Q: A tryptophan on one strand of the target, bacterial single-stranded DNA-binding protein, stands out in the site this nanobody faces. What does that surface want from a binder?

The target is: MYQQLMLIGNLGRDPEMRYTPSGVPVTTFSVAVNKRWTGQDGAQQEKTTWFRVTAWRKTAELCNEYLRKGAKVMITGEVDASAYTAQDGAPRAALEVTARDVRFLSSATQGGEYESSSLREAPPTEEEEIPF

The starting nanobody is: QVQLQESGGGLVQAGGSLRLSCTTSGFTGSPLWVSWFRQAPGEEREFVGAIYLRADETDYADSVKGRFTISRDNAKNTFYLQMNSLKTEDTAVYYCAAVGPSKDEPGKLKAYWGQGTQVTVSS

A: We can compare variants, though every effect on binding here is a computed judgement of a predicted interface, and neither structures nor outcomes are measured. Each step makes swaps in the template, the best design so far. Numbering runs sequentially along each chain, not by an antibody scheme.

Q: Step 1 swaps S to I at position 30 in CDR1 and Y to F at position 52 in CDR2. The serine has a backbone hydrogen bond with target E96, while the tyrosine rests against target T20 and W56 and hydrogen-bonds to S22. How does it fare?

A: It is inferior by the score, so the start remains the template. The isoleucine keeps the backbone bond and touches target S82. The phenylalanine keeps the packing but lacks the hydroxyl for S22. Either swap could be responsible.

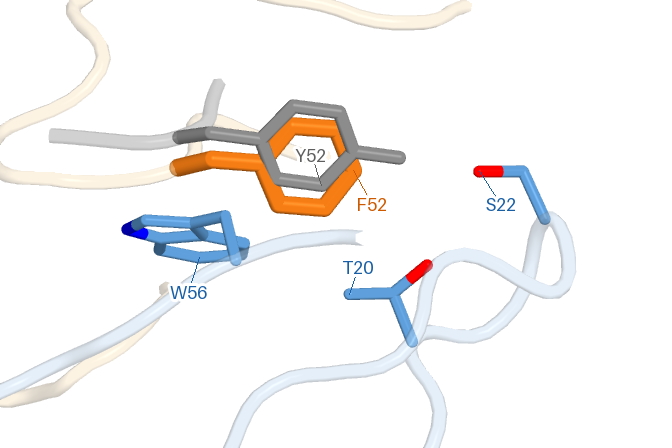
Y to F at position 52 near target T20, S22 and W56, with the old side chain gray, the new one orange and target residues blue. Only one of the repeated predictions is pictured each time, with dashes for its possible hydrogen bonds; only those that persist from model to model count as bonds in the text.

Q: Step 2 swaps T to S at position 28, W to T at position 33 and R to N at position 54. In CDR1, the threonine contacts target R52 and Y84, and the tryptophan covers Y19, T20, P21 and V26. The CDR2 arginine forms a salt bridge with target E96.

A: By the score this is far inferior, and it is dropped. The nanobody cannot be placed reliably, so its new contacts are unknown. Losing the broad tryptophan ring is a plausible cause.

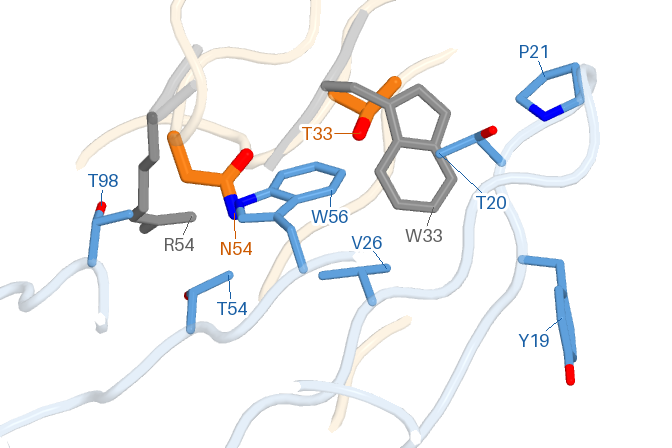
W to T at position 33 and R to N at position 54, overlaid on the earlier pose beside target Y19, P21, W56 and T98.

Q: Step 3 swaps R to Q at position 54 and, in CDR3, P to Y at position 101. The arginine pairs with target E96 and touches T98, but sits near the positive R52, which the proline also touches.

A: This design is far superior by the score and becomes the template. The glutamine hydrogen-bonds to target W56 and T98, and the tyrosine lies against R52. Binder P106 also gains contacts with target R52 and Y84. Relief of charge repulsion and a ring against arginine may both help.

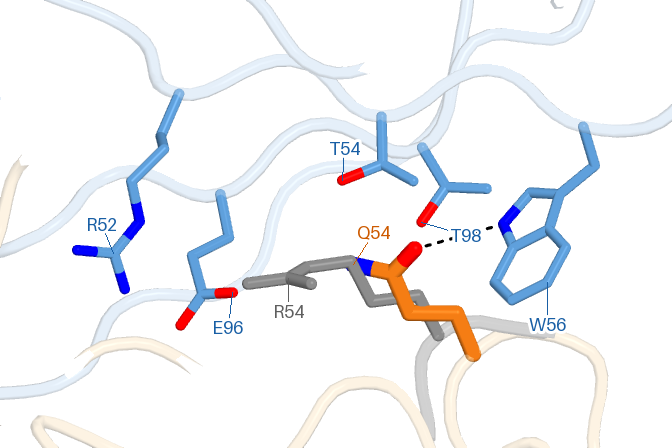
R to Q at position 54 among target R52, T54, W56, E96 and T98.

Q: Step 4 swaps G to S at position 29, Y to F at position 101 and A to T at position 111. The glycine grazes target S82, the tyrosine meets R52, and the CDR3 alanine has no steady partner.

A: It comes out inferior by the score, and the template stays. The serine hydrogen-bonds to target E96, the threonine to R18, and the phenylalanine touches target T28 and R52. Binder P106 leaves target Y84, but the contacts do not clearly explain the decline.

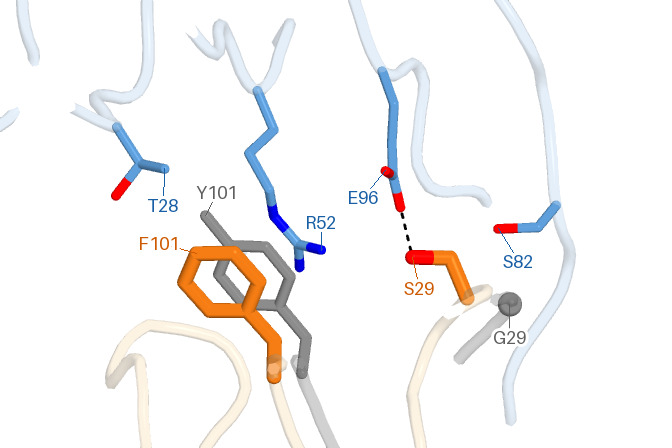
Y to F at position 101 and G to S at position 29, with target T28, R52, S82 and E96.

Q: Step 5 swaps D to Y at position 104 and L to N at position 109, both in CDR3. The aspartate brushes target Q87, and the leucine holds R18 through packing and a backbone bond.

A: The pair is inferior by the score and is set aside. The tyrosine meets target Q87, and the asparagine hydrogen-bonds to target E16, R18 and T28. Binder Q54 and P106 lose contacts, however, and the new polar bonds may not repay the cost of shedding water.

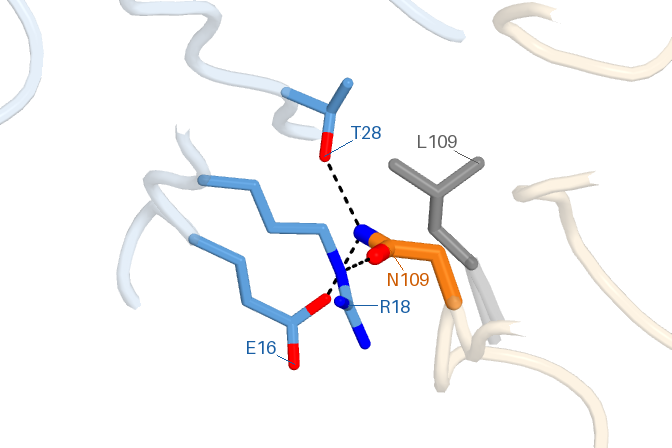
L to N at position 109 beside target E16, R18 and T28.

Q: Step 6 swaps T to Y at position 28 and A to I at position 55. The threonine bonds with target R52 and S82 and touches Y84. The alanine, in CDR2, makes no lasting contact.

A: The result is superior by the score, and both swaps carry forward. The tyrosine nestles against target Y84, A94 and F132, with hydrogen bonds to R52 and the backbone of A93 and A94. The isoleucine reaches target W56. Both probably bury more nonpolar surface.

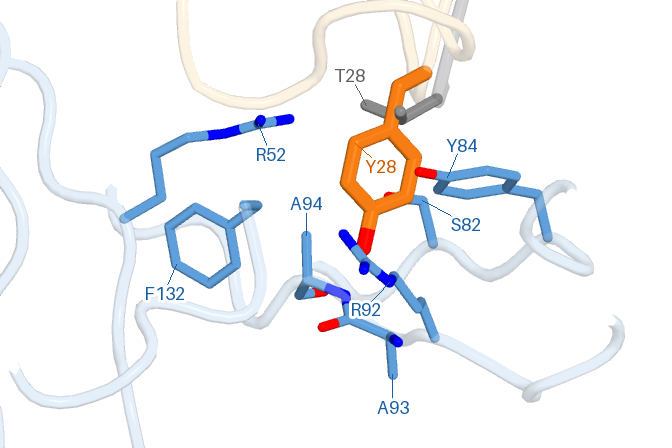
T to Y at position 28 among target R52, Y84, A93, A94 and F132.

Q: Step 7 swaps Y to G at position 52, E to M at position 57 and L to I at position 109. The tyrosine contacts target T20, S22, V24 and W56, the CDR2 glutamate forms a salt bridge with target R57, and the leucine holds R18.

A: The template stands, as this is far inferior by the score. The glycine has no steady contact, the methionine touches target V24, and the isoleucine meets target E16, R18 and T28. Losing both ring and salt bridge likely outweighs that packing.

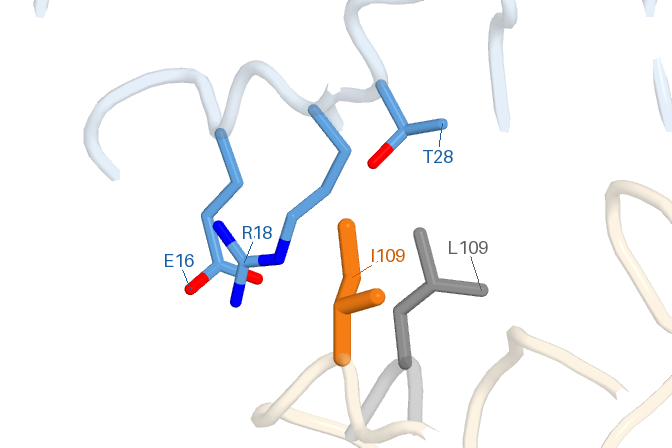
L to I at position 109 beside target E16, R18 and T28.

Q: Step 8 swaps Y to F at position 28, W to A at position 33 and S to R at position 35, all in CDR1. The tyrosine sits by target Y84 and A94, the tryptophan covers the stretch around P21, and the serine skims P21.

A: Far inferior by the score, this variant is discarded. No dependable pose emerges, as in step 2, which also removes binder W33. That points toward the tryptophan, though a bulky arginine could also crowd the interface.

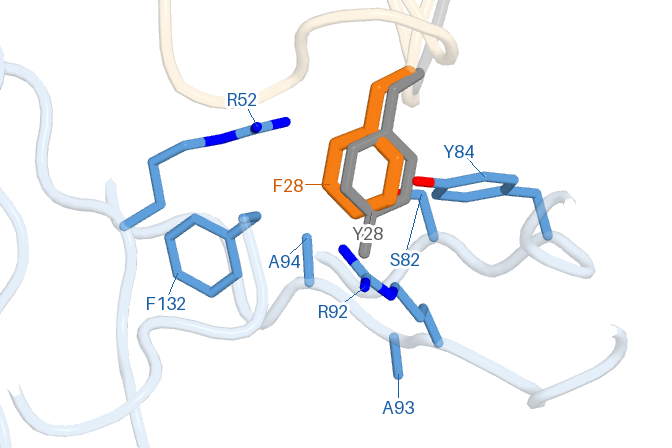
Y to F at position 28, overlaid on the earlier pose near target R52, Y84, A94 and F132.

Q: Step 9 swaps Q to H at position 54, I to R at position 55 and L to M at position 109. The glutamine hydrogen-bonds to target W56 and T98, the isoleucine leans on W56, and the leucine on R18.

A: These are far inferior by the score and are not kept. The histidine packs without those bonds, the arginine finds no stable partner, and the methionine contacts target E16 and R18. A poorer fit around target W56 is the likely cost.

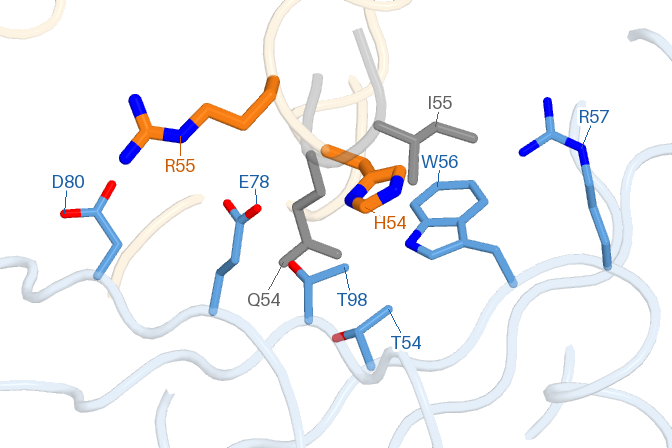
Q to H at position 54 and I to R at position 55, near target W56, R57 and T98.

Q: Step 10 swaps L to I at position 32, Q to S at position 54 and L to G at position 109. The CDR1 leucine touches target T54, the glutamine contacts target T54, W56 and T98, and the other leucine holds R18.

A: This combination is superior by the score and takes over as template. The isoleucine lies against target R52 and W56, the serine keeps the W56 hydrogen bond, and the glycine makes backbone bonds with E16 and R18. Binder S30 gains bonds to target R52 and S82. Smaller side chains may let the loops settle differently.

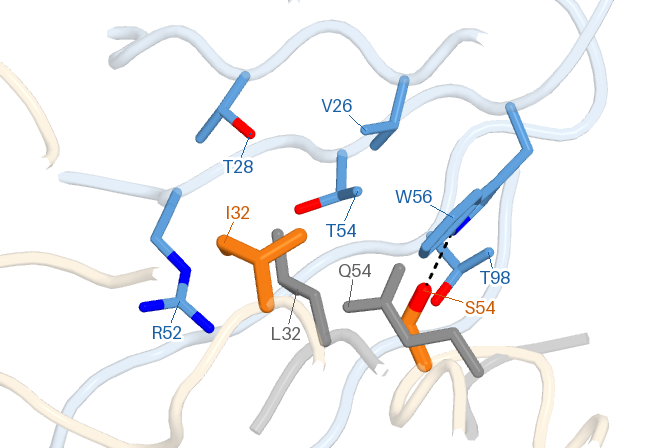
Q to S at position 54 and L to I at position 32, with target R52, T54, W56 and T98.

Q: Step 11 swaps S to T at position 30 and Y to L at position 52. The serine bonds with target R52, S82 and E96. The tyrosine bonds with target T20 and presses on T20, V24 and W56.

A: By the score it is about level, so the template is unchanged. The threonine keeps the bonds to target R52 and E96, and the leucine keeps the tyrosine's packing partners. Nonpolar bulk may suffice at binder position 52 here.

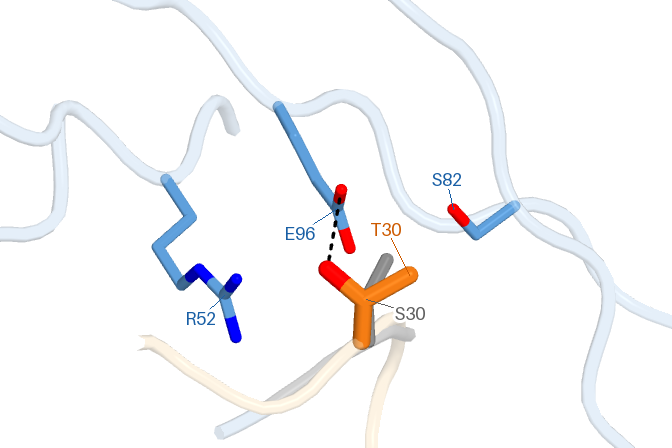
S to T at position 30 beside target R52, S82 and E96.

Q: Step 12 swaps G to Q at position 29, Y to L at position 52 and Y to T at position 101. The glycine lightly meets target S82, Y84, A94 and E96. Binder Y52 sits as before, and binder Y101 spans target E16, T28, R52 and F132.

A: It proves far inferior by the score and is dropped, with no trustworthy placement. Since the leucine is tolerated in step 11, suspicion falls on crowding at position 29 or the lost ring at 101.

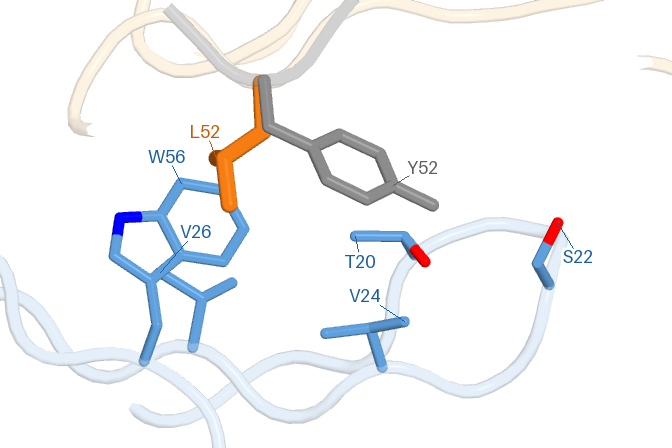
Y to L at position 52, overlaid on the earlier pose near target T20, V24 and W56.

Q: Step 13 swaps Y to T at position 28 and S to Q at position 54. The tyrosine lies against target Y84, A94, P131 and F132, and the serine contacts W56 and T98.

A: This is inferior to the template by the score, so neither swap stays. The pose shifts, and binder S30 loses bonds. The glutamine still bonds with target W56, but the threonine keeps only Y84 of those packing partners, which suggests the ring matters.

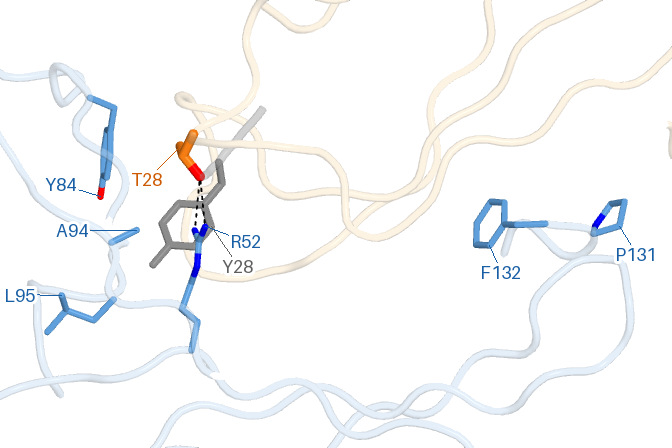
Y to T at position 28 among target R52, Y84, A94, P131 and F132.

Q: Step 14 repeats Y to T at position 28 and S to Q at position 54, from the same contacts, and adds K to G at position 108. That CDR3 lysine rests on target E16.

A: Again the variant is inferior by the score and is left behind. The threonine contacts target R52 and Y84, the glutamine bonds with target T54 and W56, and the glycine hardly reaches E16. The missing ring remains a likely factor.

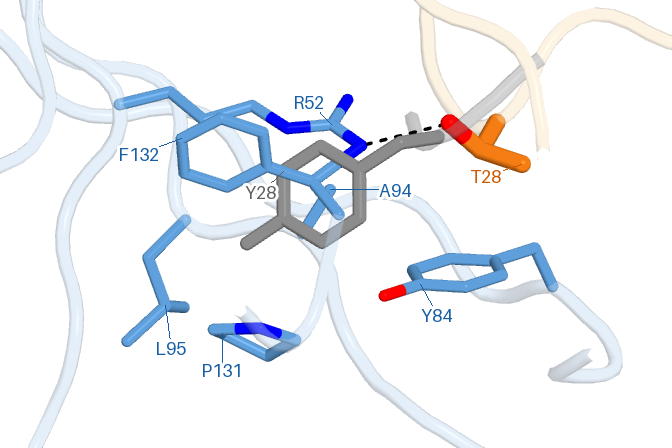
Y to T at position 28, with target R52, Y84, A94, L95 and F132.

Q: Step 15 swaps G to S at position 29 and Y to F at position 101. The glycine grazes the patch around target E96, and the tyrosine hydrogen-bonds to E16 alongside its packing.

A: The template holds, with this pair inferior by the score. The serine bonds with target E96. The phenylalanine keeps target T28 and R52 but loses E16 and F132. Step 4 includes the same pair, so the glycine, the hydroxyl or both seem useful.

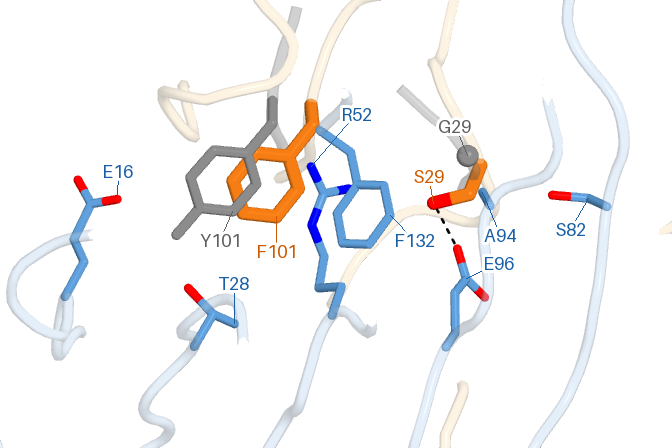
Y to F at position 101 and G to S at position 29, near target E16, R52, E96 and F132.

Q: Step 16 swaps D to S at position 59 in CDR2 and P to I at position 106 in CDR3. The aspartate hydrogen-bonds to target S22, and the proline touches F132.

A: It is inferior by the score and goes no further. The serine preserves the bond, while the isoleucine only brushes target R13, E128 and I130. The proline's packing or rigidity may be what is missed.

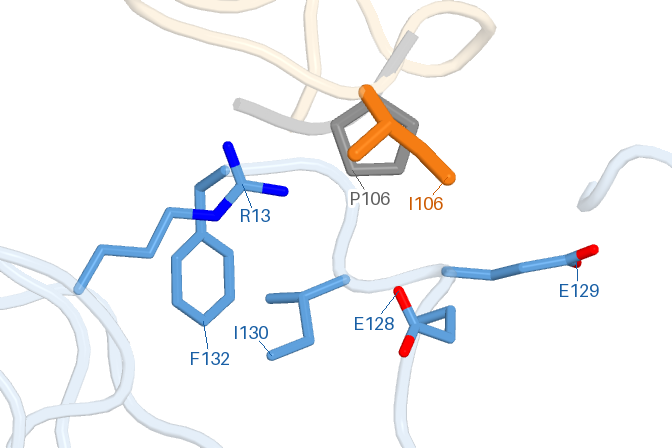
P to I at position 106 near target R13, E128, I130 and F132.

Q: Step 17 swaps Y to L at position 52 and D to P at position 104. The tyrosine contacts target T20, V24 and W56, and the aspartate now has a backbone bond with Q87.

A: By the score the design is inferior, leaving the template in place. The leucine keeps the packing, but the proline trades target Q87 for P131 and F132, and binder Y28 loses target A94 and P131. Given step 11, the proline is the likelier cause.

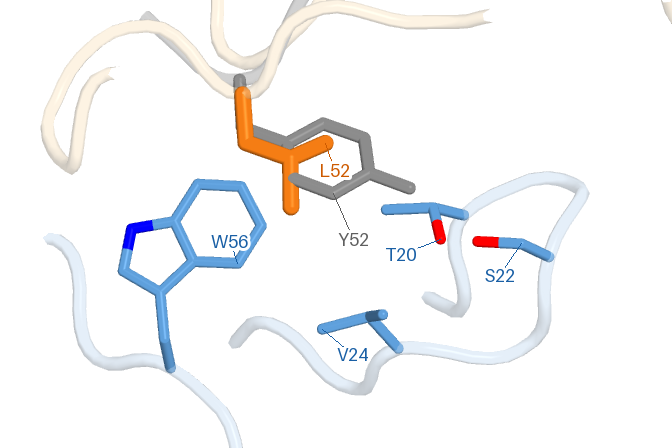
Y to L at position 52 beside target T20, S22, V24 and W56.

Q: Step 18 swaps V to R at position 99, P to I at position 106 and G to V at position 107, all in CDR3. The valine touches target R18, the proline meets F132, and the glycine skims R13, E16 and F132.

A: This set is inferior by the score and is not adopted. The arginine puts positive charge beside target R18, the isoleucine makes only glancing contacts, and the new valine meets R13. Binder Y28 also loses much of its packing. Repulsion and a reshaped loop may both contribute.

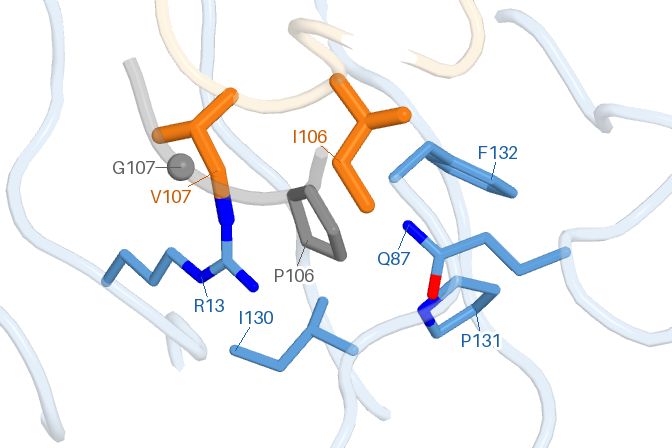
P to I at position 106 and G to V at position 107, near target R13, Q87, P131 and F132.

Q: Which design is best overall?

A: The template from step 10, which is far superior to the start by the score and has a confidently predicted interface. It carries Y28, I32, S54, I55, Y101 and G109.

Its sequence is: QVQLQESGGGLVQAGGSLRLSCTTSGFYGSPIWVSWFRQAPGEEREFVGAIYLSIDETDYADSVKGRFTISRDNAKNTFYLQMNSLKTEDTAVYYCAAVGYSKDEPGKGKAYWGQGTQVTVSS

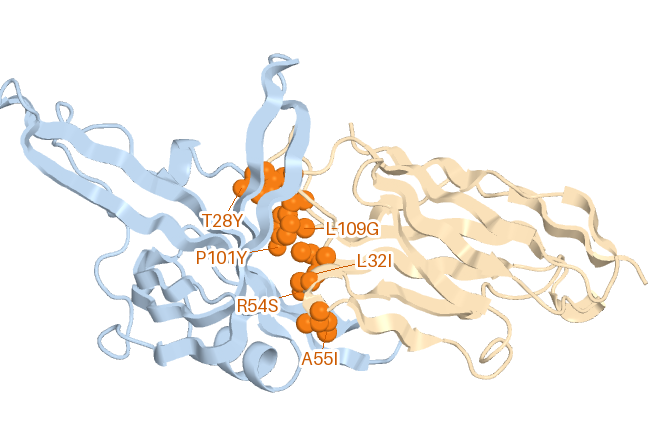
The whole final complex, with the target pale blue, the binder pale orange and side chains that differ from the start as orange spheres.

Q: So what does this target want from a binder?

A: The predictions favor aromatic side chains at three binder positions: Y28 against target Y84 and F132, W33 over the stretch around target P21, and Y101 across target E16 and R52. Around target W56 they favor nonpolar bulk at binder positions 32, 52 and 55, with a small, neutral hydrogen-bonding residue at 54. Binder S30 and E57 supply polar links to target E96 and R57, while position 109 can work through its backbone alone.

Because the swaps come in groups, these preferences are inferences. The predictions argue against shrinking the three aromatics, stripping position 52 to glycine, or placing positive charge beside target R18 or R52. They also lean toward leaving binder G29, D104 and P106 alone, even when a replacement offers a new contact.